A glutamate on a loop, with an isoleucine on one side and an asparagine on the other, marks the site considered here on an NAD(FAD)-dependent dehydrogenase from Bacillota. The site runs from a helix into loops rich in aliphatic residues, and the binder is a nanobody. All structures and outcomes are computed, with each replacement judged from a predicted interface rather than measured.

Target sequence, possibly one domain of the enzyme: MERDLICINCPMGCNLHVVMEKGEVVSVTGNTCPRGKAYAITEVTHPVRMVTSIVPVSDGNIAMVSCKTSQPVDKGMIFDVTRAMKNLVVKAPVHIGDVLIENIAGSGADLVATKNIDRI

Starting nanobody: QLQLVESGGGLVQAGGSLRLSCTASGFAQLAGWFRQGPGKEREFVASILWETGITYYADSVKGRFTISRDNAKNTLYLQMNSLKSEDTAVYYCAAIEPGRAVRPYRPEAYDYWGKGTRVTVSS

In silico complex, binder last:
């Protein structure tokens, strides 16, 4: 099995070519650094993603706050993570880095705010 | 102010089952169970995000205990199966109101607490 990917670790955006046999990675080409090879192996065996979203803010000068997971989560967990944010409401004030949900959906990552929201 | 009333505690033999209930007087964002055994600190048991039904469990109770809620009755449940002597404790219902950070494992993150219900597991 062969798969083509674009490396997301740096501005280079290397085109990666991955060859797999019997569930094992046998080659990775197109990377300009070791991080590109490592990314390709992870992506085809155990893919992870950062999750970003917005959630409502009560009593805020802005009605929504941007947020992200504190680390990448299993790609297979993205639905559970986004579902855990459903109907979440956060009370202002909110500061960048505030933990909104600890260990969101059991993923091992926290949901953290990425914007300051002042209280009205 | 949210009021929480536990029930269902009692004496049960090891290997047995018991179901705890907690009736809430208002809305919760996160609700859960903590317990305090003899000579021990209060520890996390289980919690549930009320809207979504997403659950969190302490490792010591995974596979044996099930947390659930009934929106119609505004009631939180803890089904406890395969009970062991180390499950002996006073069990407390706890909740946070909407807008608070969701920190399921941390007793200090919970605003409201019941008075507790005693569970004794005899060997």

Numbering is sequential along each chain and follows no antibody scheme. In and beside the nanobody's CDR2, Glu51, Thr52 and Ile54 meet target Arg83, Ala84 and Asn87, while Tyr56 reaches target Asn103 and Ala105. CDR3 makes backbone hydrogen bonds to the target's loops, and its Arg106 pairs with that glutamate, Glu102.

The first step combines Gln29Glu in CDR1 with Pro107Ala in CDR3, and the modelled interface deteriorates sharply. Gln29 only grazes target Leu88 and Val89, and Pro107 has no consistent partner, yet the variant cannot be placed reliably. The contacts do not explain this, though a charge near nonpolar residues or a loop loosened by losing proline could.

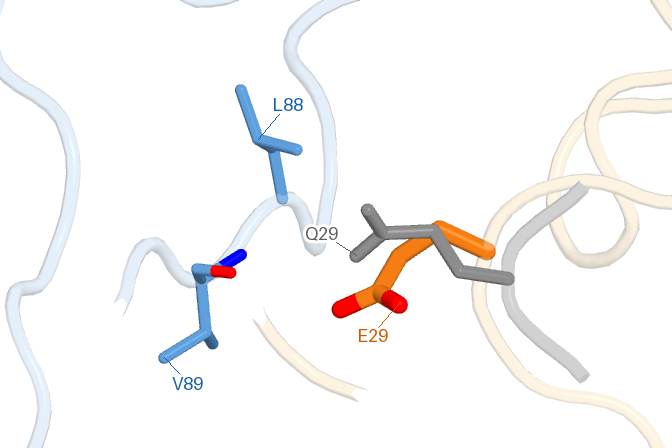
Gln29Glu beside target Leu88 and Val89, with the old side chain gray, the new one orange and target residues blue. Throughout, dashed lines are the polar contacts of just the one model drawn; the description keeps to bonds found in a majority of the models.

With Tyr56Thr and Tyr105His, the modelled interface again deteriorates greatly. Tyr56 originally hydrogen-bonds to the backbone of target Asn103 and Ala105, while Tyr105 rests against Asn103 and hydrogen-bonds to it. The variant has no dependable pose. Threonine is probably too short to match tyrosine's reach, but either replacement could be responsible.

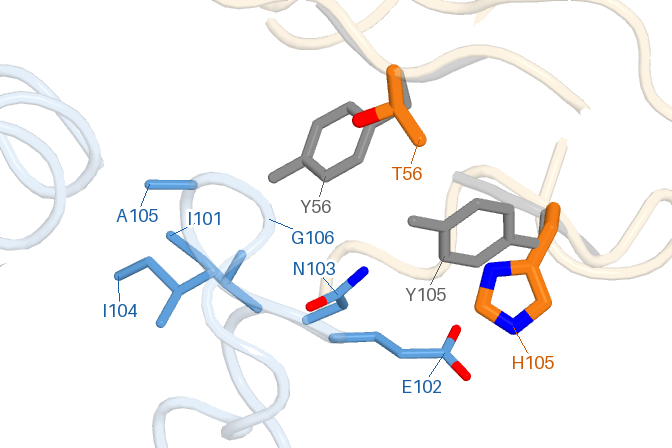
Tyr56Thr and Tyr105His, overlaid on the earlier pose, along target Ile101 to Gly106.

Gly99Ser, in CDR3, causes a large deterioration. The glycine's backbone hydrogen-bonds to the backbone of target Val89 and Lys91, whereas the serine variant finds no convincing position. Such a close approach may leave no room for a side chain, or may require backbone angles that favor glycine.

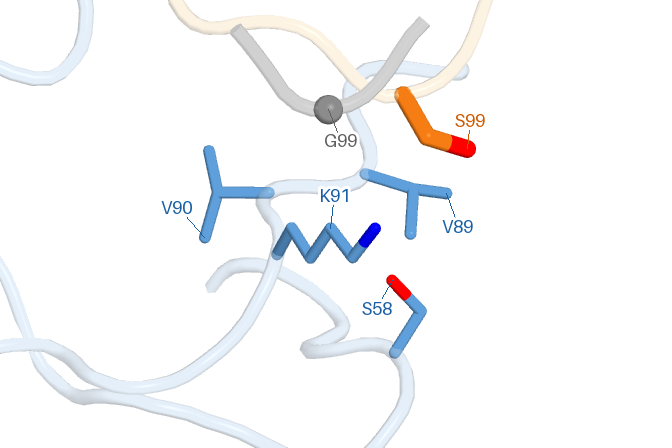
Gly99Ser near target Val89, Val90 and Lys91.

Next comes Tyr105Phe alone, and the modelled interface deteriorates severely. Phenylalanine keeps the ring that lies against target Asn103 but lacks the hydroxyl for hydrogen bonding, and the nanobody's placement becomes uncertain. The hydroxyl appears to matter, at least in the starting sequence.

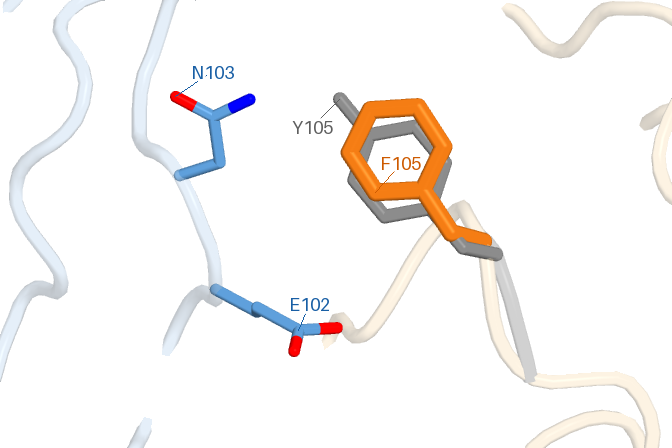
Tyr105Phe beside target Glu102 and Asn103.

Pairing Ala101Gly with Val102Ile in CDR3 also brings a steep deterioration. Ala101 merely brushes target Val99 and Leu100, while Val102 lies on target Ile101 and pairs its backbone with those of Leu100 and Glu102. No reliable complex emerges. Glycine could make this segment too flexible, although this step cannot separate the replacements.

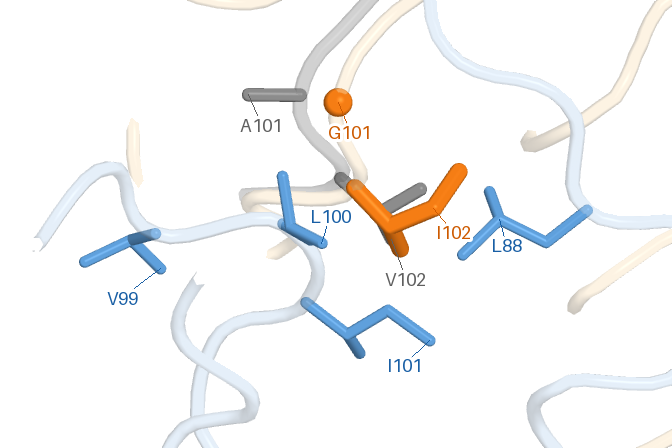
Ala101Gly and Val102Ile with target Leu88, Val99, Leu100 and Ile101.

When Ile54Tyr accompanies Val102Ala, the modelled interface deteriorates. Ile54 sits against target Arg83 and Ala84, but tyrosine gives up these helix contacts to lie on target Ala105 and hydrogen-bond to its backbone. Ala102 retains valine's contacts, while nanobody Gly99 loses its bond to target Val89. Reduced packing on the helix is one plausible cost, and the smaller side chain at 102 is another.

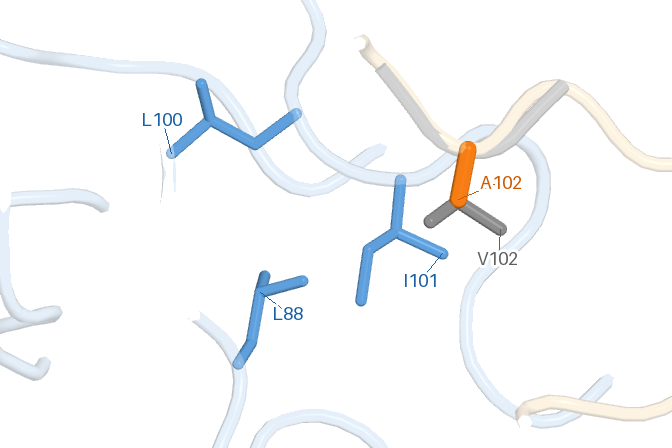
Val102Ala near target Leu88, Leu100 and Ile101.

Thr52Arg together with Val102Ala makes the modelled interface much worse. Thr52 uses its backbone to hydrogen-bond to target Arg83, and the variant is too uncertainly placed to follow this bond or the contacts at 102. A long, positive side chain may fit poorly near target Arg83 and Lys86, though the alanine could contribute.

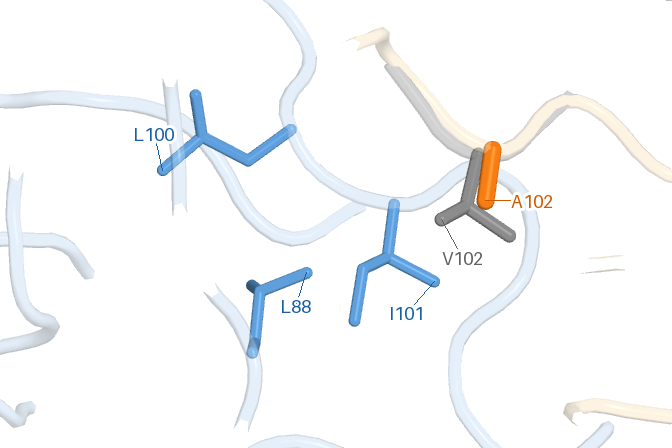
Val102Ala, overlaid on the earlier pose, with target Leu88, Leu100 and Ile101.

The following step introduces Tyr56His and Arg106Tyr, and a large deterioration results. Tyrosine cannot reproduce the salt bridge to target Glu102, and histidine may fall short of the backbone of target Asn103 and Ala105. With no trustworthy pose for the variant, both explanations remain open.

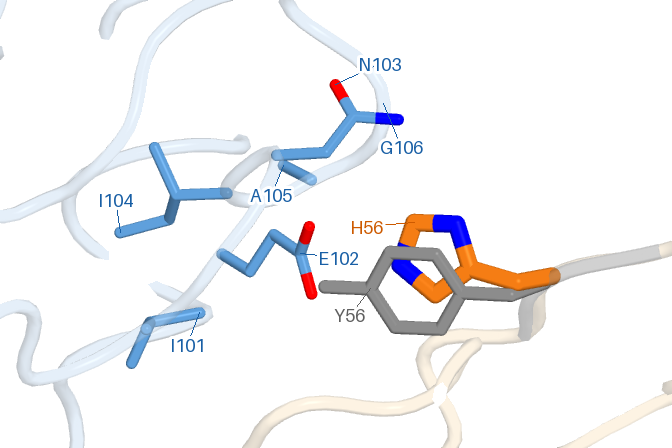
Tyr56His, overlaid on the earlier pose, along target Ile101 to Gly106.

Arg103Lys, in CDR3, leaves the modelled interface essentially unchanged. Lysine lies against target Val99 and Glu102 just as arginine does, suggesting that either long, positive side chain serves. The starting nanobody remains the best design so far.

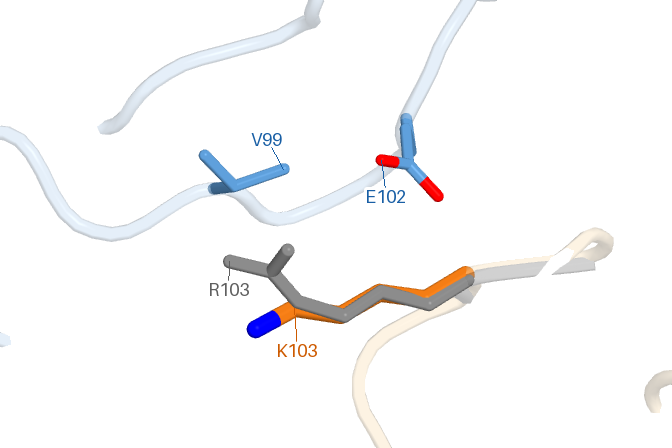
Arg103Lys beside target Val99 and Glu102.

With Thr52Trp alone, the modelled interface deteriorates sharply. In place of threonine's backbone bond to target Arg83, there is no well-defined arrangement at all. Taken with the arginine variant, this suggests limited room where the target's helix ends.

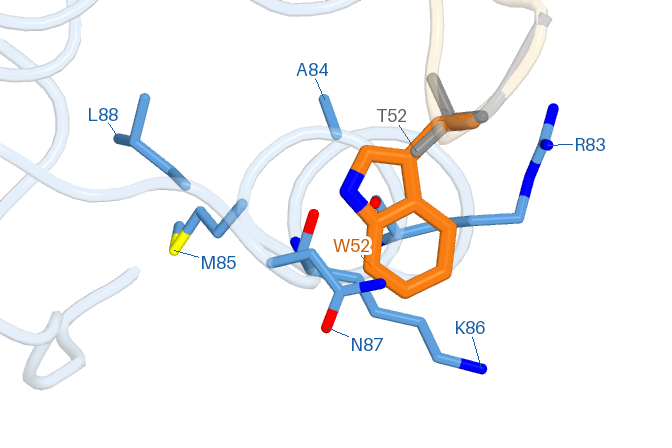
Thr52Trp, overlaid on the earlier pose, along target Arg83 to Leu88.

With Val102Ile alone, the modelled interface improves. Isoleucine keeps the backbone bonds to target Leu100 and Glu102 and the contact with Ile101, and it also reaches Leu88, so its extra carbon probably fills a hydrophobic space. Elsewhere, nanobody Thr52 settles against target Arg83, and Gly99 loses its bond to target Val89. Val102Ile is carried forward, and the earlier failure of its pairing with Ala101Gly now points toward the glycine.

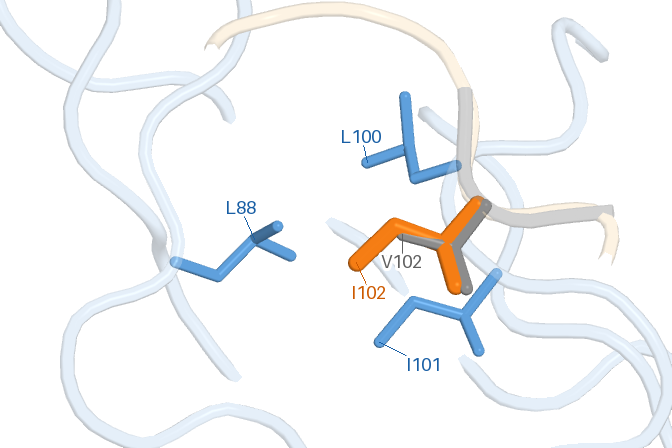
Val102Ile among target Leu88, Leu100 and Ile101.

On this new background, Arg106Tyr produces a large deterioration. Tyrosine still touches target Glu102, but the salt bridge is gone, and nanobody Arg103 loses contact with target Val99. Packing against the glutamate seems a poor substitute for complementing its charge.

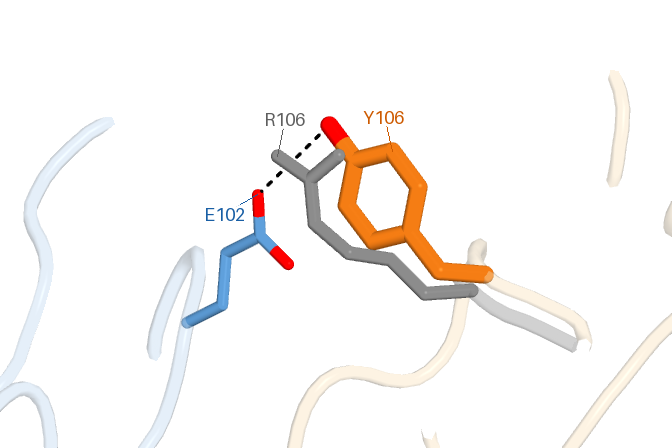
Arg106Tyr beside target Glu102.

Thr52Val and Ala101Pro are made together, and the modelled interface improves. Valine, similar in shape to threonine but nonpolar, keeps the backbone bond and packing at target Arg83 and adds contact with Lys86. Nanobody Ile54 also gains target Ala105. Proline, like alanine, only skims target Val99 and Leu100, so any benefit from it may come from stiffening CDR3. Neither replacement can be credited alone, and both join Ile102 in the best design so far.

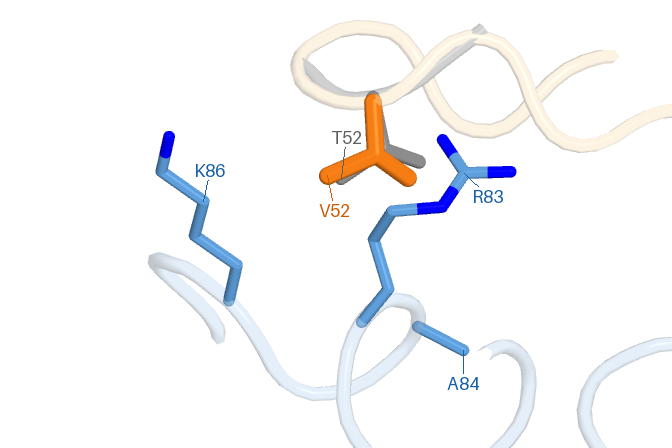
Thr52Val with target Arg83, Ala84 and Lys86.

Combining Glu51Asp with the reversion Ile102Val makes no appreciable difference. Aspartate keeps glutamate's contact with target Asn87 and adds a hydrogen bond to it, while valine loses the contact with target Leu88. A gain may be offsetting a loss, or both effects may be small here. Neither replacement is kept.

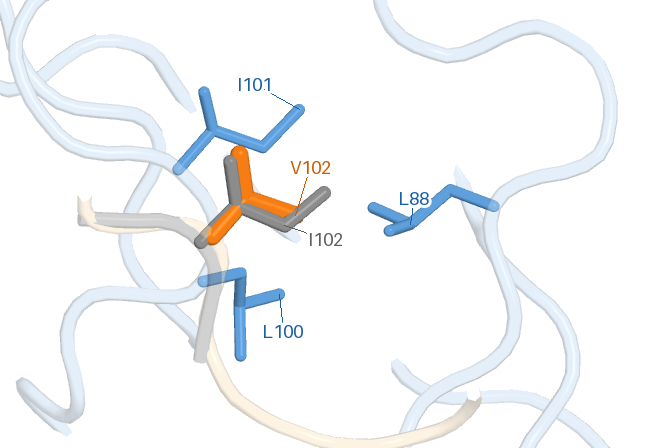
Ile102Val near target Leu88, Leu100 and Ile101.

After Gln29Tyr and Tyr105Phe, the modelled interface holds about level. In the best design so far, Gln29 hydrogen-bonds to the backbone of target Val89; tyrosine instead bonds to the backbone of Ala84 and lies against Asn87 and Leu88. Phe105 stays on target Asn103 without the hydrogen bond. Nanobody Glu51 shifts from target Asn87 to Lys86, while Ile54 and Tyr56 gain packing on target Asp80 and Ala105, respectively. Tyr105Phe, so damaging earlier, is thus tolerated here, perhaps because Tyr29 or the replacements already adopted compensate. The pair is not carried forward.

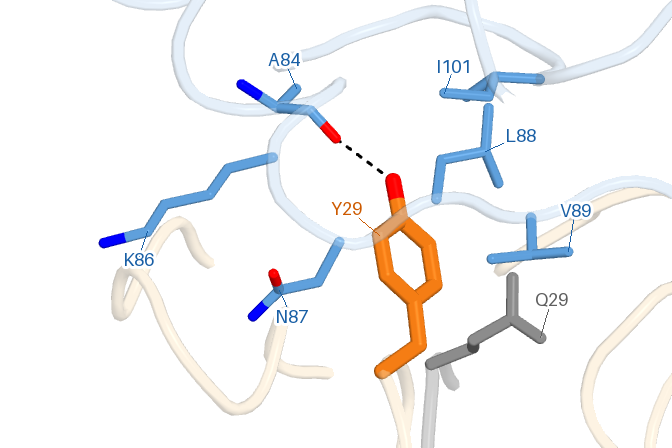
Gln29Tyr with target residues including Ala84, Asn87, Leu88 and Val89.

The best design overall carries Thr52Val, Ala101Pro and Val102Ile. Its interface is confidently predicted and greatly improved over the start.

Final nanobody: QLQLVESGGGLVQAGGSLRLSCTASGFAQLAGWFRQGPGKEREFVASILWEVGITYYADSVKGRFTISRDNAKNTLYLQMNSLKSEDTAVYYCAAIEPGRPIRPYRPEAYDYWGKGTRVTVSS

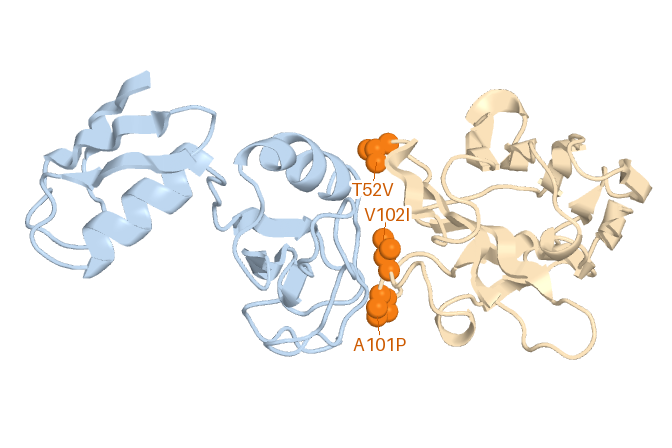
The final complex, with the target pale blue, the nanobody pale orange and the side chains changed by Thr52Val, Ala101Pro and Val102Ile as orange spheres.

The predictions favor a binder whose CDR3 lies backbone to backbone with the target's loops. That means glycine at binder position 99 against target Lys91, and a branched aliphatic residue at 102, preferably isoleucine, against target Leu88 and Ile101. Arginine at binder position 106 complements target Glu102, while 103 accepts arginine or lysine. Tyrosines at 56 and 105 suit the loop around target Asn103, although the former is never varied alone and the latter's hydroxyl matters in one context and little in another. At the target's helix, the favored arrangement has compact, branched side chains, Val52 and Ile54, accompanied by Pro101 in CDR3.

The predictions disfavor bulk at binder position 52, serine at 99 and loss of the positive charge at 106. Less certainly, since the evidence comes from paired replacements, they also argue against tyrosine at 54, glutamate at 29 and loosening CDR3 at 101 or 107.